# Sequence variants of a minibinder for ribose-5-phosphate isomerase

The target is ribose-5-phosphate isomerase from Alteromonadales.

Target sequence: MKYGLIILVLLSSSAFANNELSVCESHQSKYEKQSCLNQLIEEKKRDLRVITAEVNAIVVSQEETGISRGLGKEFSLNTENFKTYLNSHCSLYLGAIGANMGTGSVVASMECEYVMLEQRIKALSFIKR

Starting binder sequence: MTKEEAKKKLEEELSKSLAERAYKLMKSEEQAKELVEAAEKVVEEGYSDEAFTELFKILMKMQ

This is the structural model for those sequences.
């Protein structure tokens, strides 16, 4: 009983990173799960667009003060680097879990993309604070 | 326009996160209409930086 409780606590700690993903775990059909995940990803992409625009407005404001020249170009490069990193990380992830050998690769790829979008939104939100 | 109608419109046009943030800040139907009109301009202008800047100026007035 004592070791069972400890194991459950350790397993549940990873759930914080994937709470919204668990909404899609109730689907029995692969098609329904993929549709659910696509909807979550599209919503995160819309949130990301908005927070990116807000951070861009902050960046432009700082450049206009003359203190941080080139900050707009830096943010643009940072945005492109995130896109490249997302693709590289999720390719690494699929390889690391053996999913790029065919089985479950679509769902694993979608879950990886979701996690990366969530992390980016959090990082940009910290700038906006 | 009601706050609930504005929240739904903002969610549809821009994002759920922005809509939830705006819902907490809107205090009148006039403010709701103003925000929705700004969001419609963002979409109309193809998500231009200028239209987003105007939207965020309106939102910041409500804080």
């Amino acid at each position: 009983m004592k070791y069972g409780l400890i194991i459950l606590v350790l397993l549940s700690s990873s759930a914080f990173a994937n709470n919204e993903l668990s909404v899609c775990e109730s689907h029995q059909s692969k098609y329904e799960k993929q549709s659910c995940l696509n909807q979550l990803i599209e919503e995160k992409k819309r949130d990301l667009r908005v927070i990116t625009a807000e951070v861009n407005a902050i960046v432009v404001s700082q450049e206009e003060t003359g203190i941080s020249r080139g900050l707009g170009k830096e943010f643009s490069l940072n945005t492109e680097n995130f896109k490249t990193y997302l693709n590289s990380h999720c390719s690494l992830y699929l390889g690391a879990i053996g999913a790029n050998m065919g089985t479950g690769s679509v769902v694993a790829s979608m879950e990886c993309e979701y996690v990366m979008l969530e992390q980016r939104i959090k990082a940009l939100s910290f700038i906006k604070r | 326009m009601t706050k609930e109608e504005a929240k739904k419109k903002l969610e549809e046009e821009l994002s759920k996160s922005l809509a939830e943030r705006a819902y907490k800040l809107m205090k009148s139907e006039e403010q709701a209409k103003e925000l929705v009109e700004a969001a419609e301009k963002v979409v109309e202008e193809g998500y231009s930086d200028e239209a987003f800047t105007e939207l965020f100026k309106i939102l910041m007035k409500m804080q």

None of these binders has been made or assayed; all structures and effects on binding are computed.

## 1. Binder position 16

The edit is arginine in place of Lys16, and the predicted verdict is neutral for binding. In helix 2, a backbone hydrogen bond to target Glu43 gives way to a salt bridge, while binder Asp49 loses its hydrogen bond to target Asn56. These changes may offset each other, and the starting design remains the parent sequence.

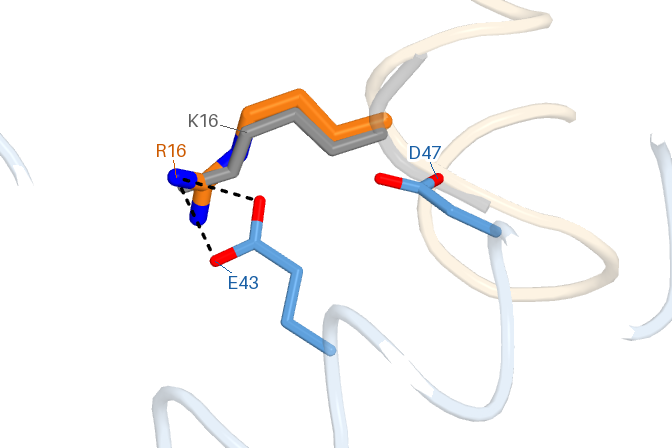
Arginine in place of Lys16 with target Glu43 and Asp47, showing the old side chain in gray, the new in orange and target residues in blue. Only one of the repeated predictions is pictured each time, with dashes for its possible hydrogen bonds; the text goes by what most predictions agree on, which may be fewer bonds.

## 2. Binder position 56

Consider isoleucine in place of Phe56. Relative to the parent sequence, predicted affinity is raised, and the edit is kept. This helix 4 position still packs against target Val50 and Ala53 but leaves Glu54. The binder shifts: its Leu18 reaches target Arg46 and Asp47, its Ser15 packs against target Glu43 instead of those two, and its Ser17 loses a backbone hydrogen bond. A smaller hydrophobic side chain may let the helices seat better.

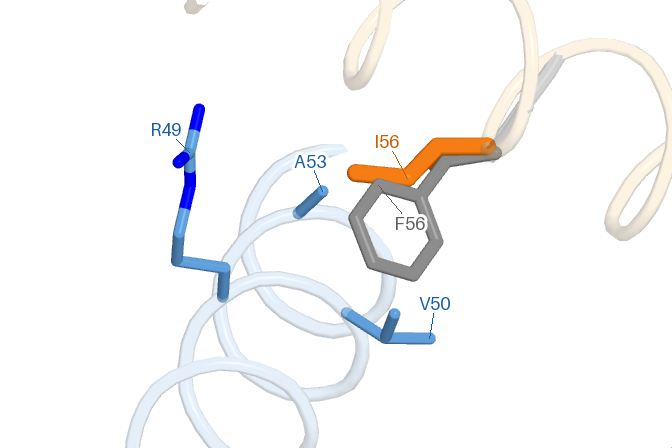
Isoleucine in place of Phe56 with target Arg49, Val50 and Ala53, the old binder superimposed on the new pose.

## 3. Binder position 13

With proline in place of Glu13, predicted binding improves, and the edit is carried forward. The glutamate in helix 1 only grazes target Arg46, whereas the proline makes a backbone hydrogen bond to it. The gain may reflect local backbone positioning rather than any side-chain contact.

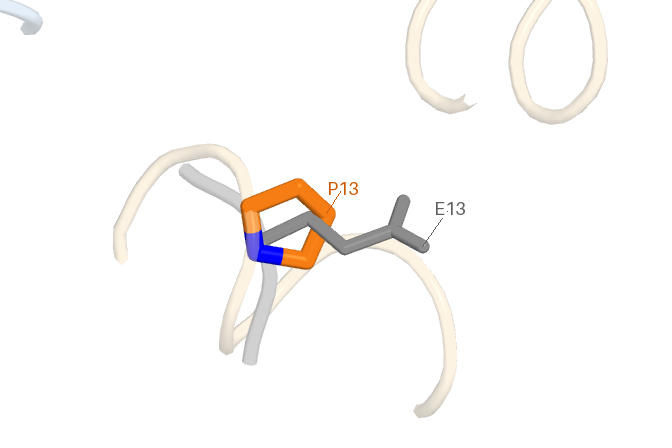
Proline in place of Glu13, with no target residue near enough to be drawn.

## 4. Binder positions 15 and 52

The variant with glycine in place of Ser15 and glutamate in place of Phe52, modelled with the target, is seemingly a much weaker binder and has no reliable pose. In the parent sequence, loop residue Ser15 hydrogen-bonds to target Asp47, and Phe52 in helix 4 rests against target Arg46, Arg49 and Val50. Glycine removes the hydroxyl and glutamate puts charge beside the valine; either could be responsible.

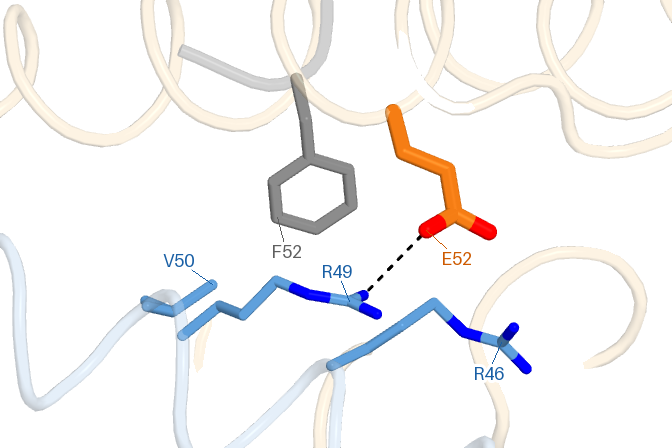
Glutamate in place of Phe52, with target Arg46, Arg49 and Val50.

## 5. Binder positions 52 and 59

Relative to the parent sequence, tryptophan in place of Phe52 and methionine in place of Leu59 make a far poorer predicted binder, with no dependable placement on the target. Leu59, also in helix 4, only brushes target Val50. The larger ring may fit poorly where Phe52 packs, although the edits are not separated.

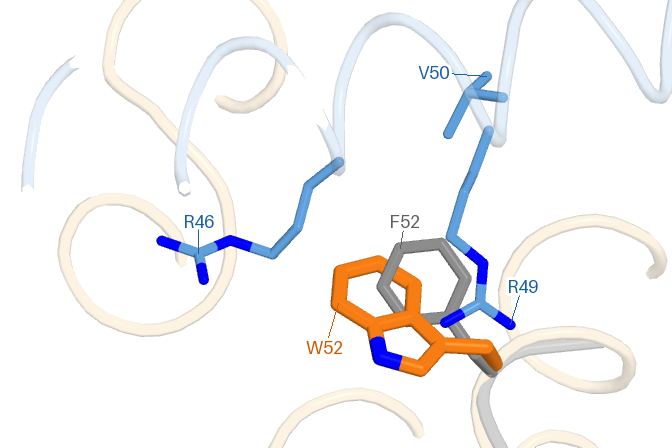
Tryptophan in place of Phe52, overlaid on the parent pose, with target Arg46, Arg49 and Val50.

## 6. Binder positions 15 and 52

The edits are lysine in place of Ser15 and tryptophan in place of Phe52, and the predicted verdict is strongly destabilizing for binding. No credible complex emerges. Lysine could in principle pair with target Glu43 or Asp47, but its length may not suit the serine's site. Tryptophan again appears alongside another edit, so its share is unknown.

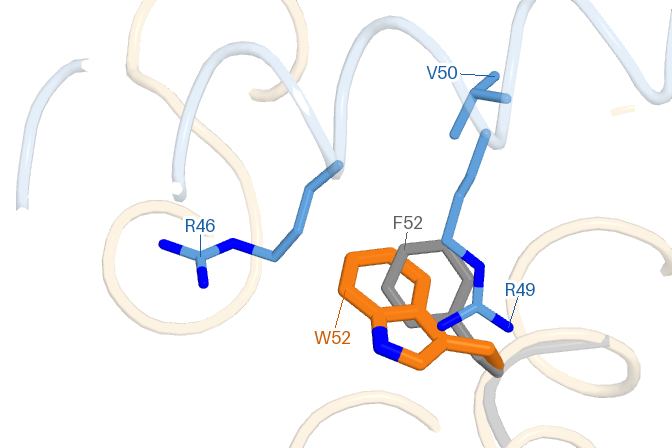
Tryptophan in place of Phe52 in this variant, superimposed on the parent pose, with target Arg46, Arg49 and Val50.

## 7. Binder positions 15 and 49

Consider tyrosine in place of Ser15 and glutamine in place of Asp49. Predicted affinity is sharply lowered, and the pose becomes uncertain. Tyrosine retains a hydroxyl but carries it on a bulky ring. In helix 4, glutamine lacks the charge with which Asp49 forms a salt bridge to target Arg49. Either change may contribute.

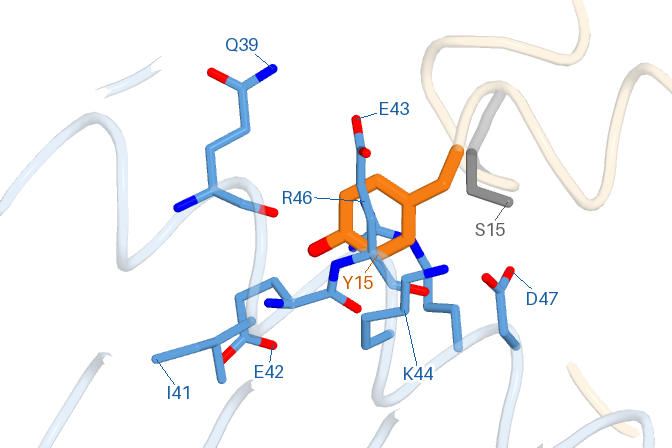
Tyrosine in place of Ser15, overlaid on the parent pose, with nearby target residues including Glu43, Arg46 and Asp47.

## 8. Binder positions 49 and 56

With lysine in place of Asp49 and glutamine in place of Ile56, predicted binding deteriorates severely, leaving no trustworthy pose. Lysine would face target Arg49 with a like charge, and glutamine brings a polar amide to where isoleucine packs against target Arg49, Val50 and Ala53. Both are plausible liabilities.

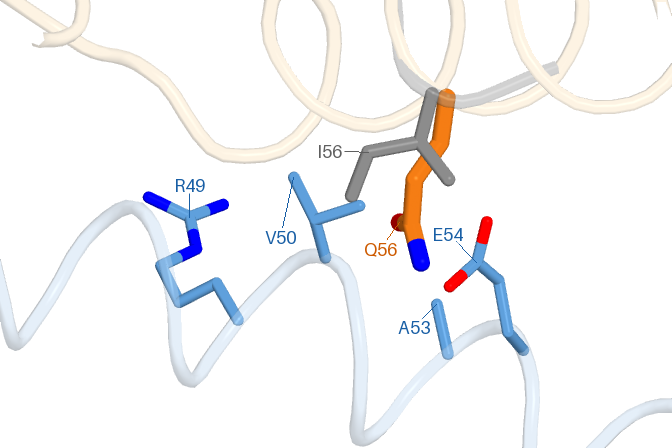
Glutamine in place of Ile56, overlaid on the parent pose, with target Arg49, Val50, Ala53 and Glu54.

## 9. Binder positions 13 and 56

The variant with leucine in place of Pro13 and valine in place of Ile56 is a stronger binder in the model and becomes the parent sequence. Leu13 gives up the backbone hydrogen bond and hardly contacts target Arg46, which binder Leu18 also leaves. Val56 keeps target Val50 and Ala53 and trades Arg49 for Glu54. Binder Tyr47 gains a backbone hydrogen bond to target Arg49, and binder Met60 reaches target Ala57. Helix 4 may settle closer, but neither edit can be credited alone.

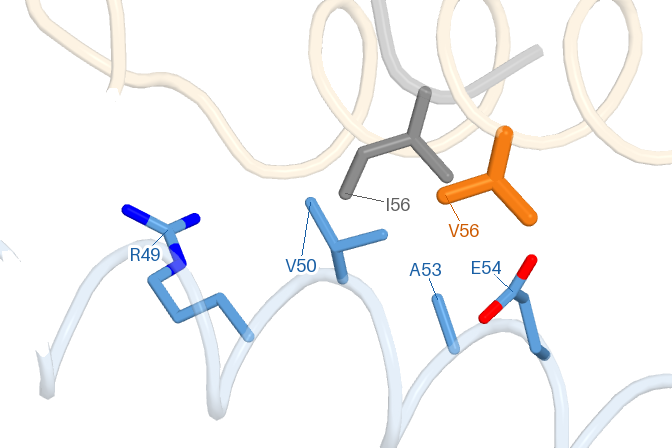
Valine in place of Ile56, with target Arg49, Val50, Ala53 and Glu54.

## 10. Binder positions 14 and 60

Tryptophan in place of Leu14 and lysine in place of Met60 make a much poorer predicted binder, which cannot be placed with confidence. Leu14, in helix 1, hydrogen-bonds through its backbone to target Arg46, and Met60, in helix 4, lies against target Glu54 and Ala57. A large ring might displace that backbone, or a charged side chain might spoil the methionine's packing.

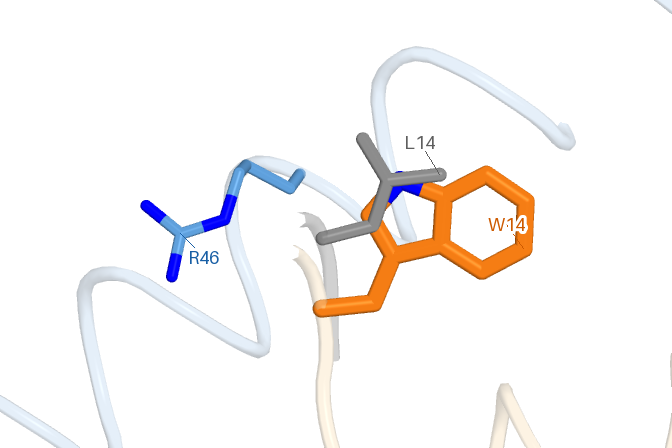
Tryptophan in place of Leu14, overlaid on the parent pose, with target Arg46.

## 11. Binder position 12

The edit is lysine in place of Glu12, and the predicted verdict is neutral for binding. Neither side chain at this helix 1 position makes a lasting target contact, which probably explains why charge reversal is tolerated. The parent sequence stays as it is.

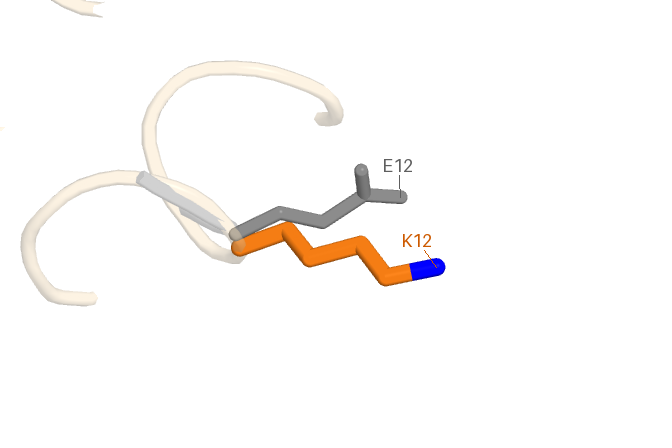
Lysine in place of Glu12, with no target residue close enough to show.

## 12. Binder positions 52 and 56

Consider leucine in place of Phe52 and phenylalanine in place of Val56. Predicted affinity is greatly lowered, and no convincing pose remains. The pair moves an aromatic ring one turn along helix 4, from beside target Arg46, Arg49 and Val50 to beside Val50, Ala53 and Glu54. Both sites stay hydrophobic, suggesting that shape matters, and variant 2 already disfavors phenylalanine at position 56.

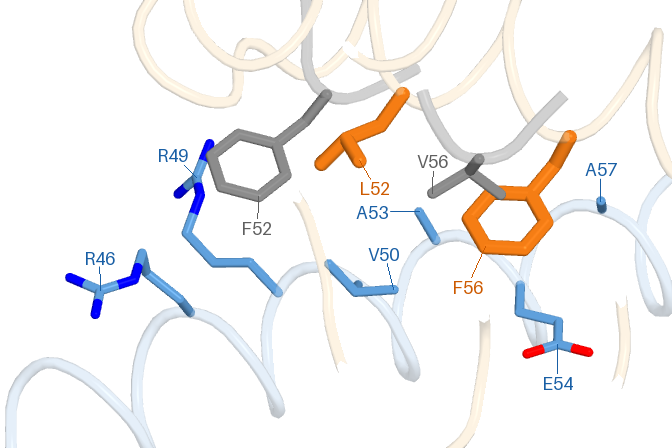
Leucine in place of Phe52 and phenylalanine in place of Val56, with target Arg46, Arg49, Val50, Ala53, Glu54 and Ala57.

## 13. Binder positions 12 and 18

With lysine in place of Glu12 and phenylalanine in place of Leu18, predicted binding improves, and both edits are kept. Lys12 still makes no persistent target contact and was neutral alone, pointing to Phe18 in helix 2. Leucine packs against target Asp47 and Val50, phenylalanine against Val50 only. The ring may cover the valine better, though the contacts alone do not explain the gain.

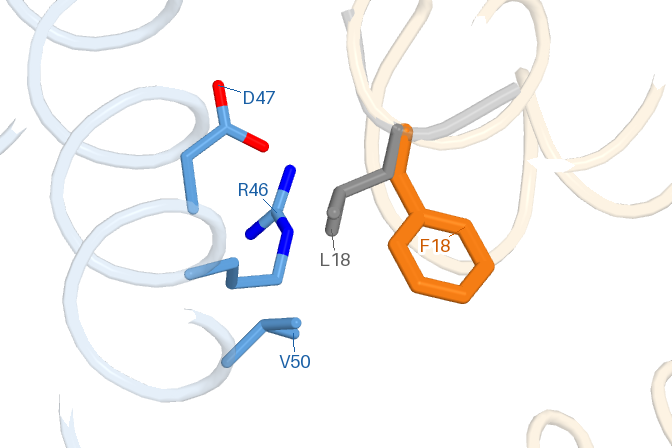
Phenylalanine in place of Leu18, with target Arg46, Asp47 and Val50.

## 14. Binder position 15

The variant with asparagine in place of Ser15 is a far weaker binder in the model, with no reliable pose. This single edit isolates the serine, which packs against target Glu43 and hydrogen-bonds to Asp47. Asparagine can also donate hydrogen bonds, so the site seems to need serine's particular size and geometry, consistent with the glycine, lysine and tyrosine variants.

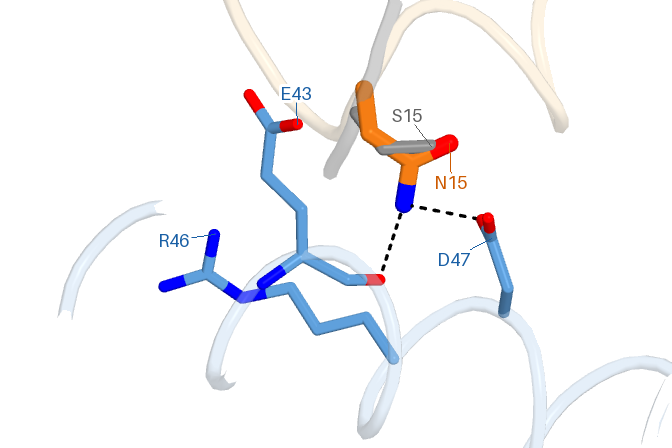
Asparagine in place of Ser15, with target Glu43, Arg46 and Asp47.

## 15. Binder positions 49 and 55

Asparagine in place of Asp49 and histidine in place of Leu55 make a far poorer predicted binder, whose placement is unresolved. Asparagine keeps aspartate's shape but cannot form its salt bridge with target Arg49. Leu55, in helix 4, scarcely reaches target Val50, though a polar ring there could disturb the binder's own packing. The two effects are not distinguished.

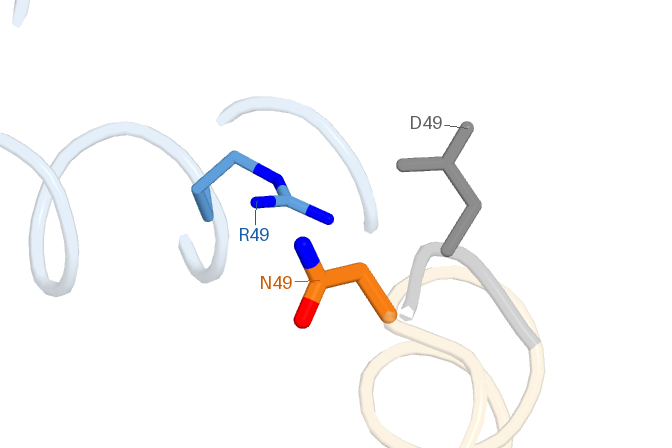
Asparagine in place of Asp49, overlaid on the parent pose, with target Arg49.

## 16. Binder positions 18 and 21

The edits are leucine in place of Phe18 and lysine in place of Arg21, and the predicted verdict is destabilizing for binding, so neither is kept. Leu18 touches target Arg46 and Asp47 as well as Val50. Lys21, in helix 2, preserves the salt bridge to target Glu54 and the like charge near target Lys128. Binder Phe52 gains target Arg46, while binder Val56 loses target Glu54. The decline agrees with the preference for Phe18 in variant 13, but lysine may contribute.

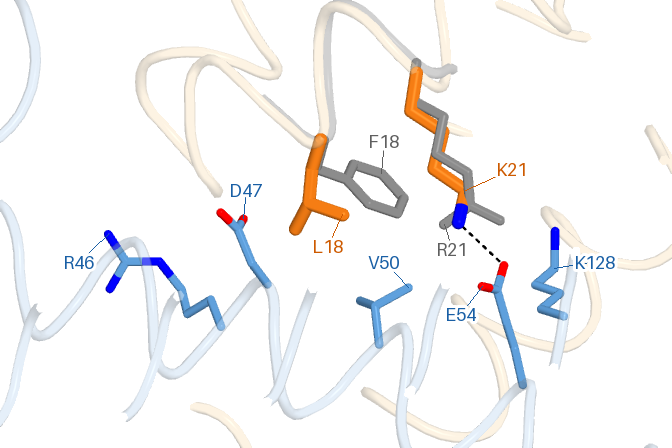
Leucine in place of Phe18 and lysine in place of Arg21, with target Arg46, Asp47, Val50, Glu54 and Lys128.

## The final design and what the target favors

Variant 13 is the best overall, carrying Lys12, Leu13, Phe18 and Val56. It has a confidently modelled interface and is predicted to bind far better than the starting design.

Final binder sequence: MTKEEAKKKLEKLLSKSFAERAYKLMKSEEQAKELVEAAEKVVEEGYSDEAFTELVKILMKMQ

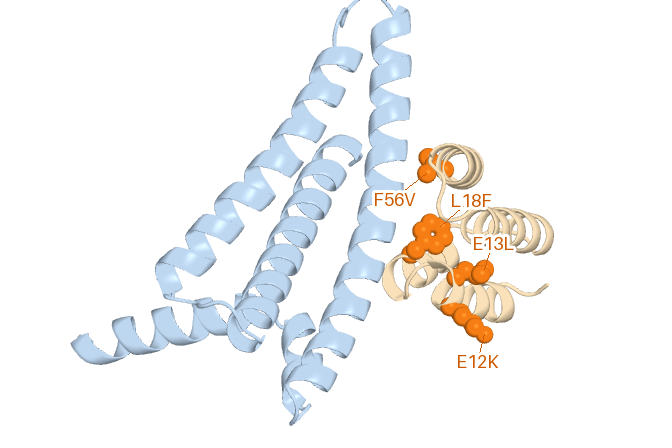
The final complex, with the target in pale blue, the binder in pale orange and side chains differing from the start as orange spheres.

The predictions favor hydrophobic cover of target Val50, Ala53 and Ala57, supplied by binder phenylalanines at 18 and 52, a small branched side chain at 56 and methionine at 60. Around this patch they favor polar partners: binder Ser15 for target Asp47, Asp49 for target Arg49, and Arg21 for target Glu54. Binder Gln63 adds hydrogen bonds to target Glu54 and Lys128, while the backbones of binder Leu14 and Tyr47 engage target Arg46 and Arg49, respectively. Binder position 12 tolerates either charge.

The predictions most directly disfavor replacing binder Ser15 or putting an aromatic ring at 56. Replacing Phe52, removing the negative charge at 49, adding bulk at 14, and placing polar side chains at 55, 56 or 60 also look unfavorable, although that evidence comes only from paired edits.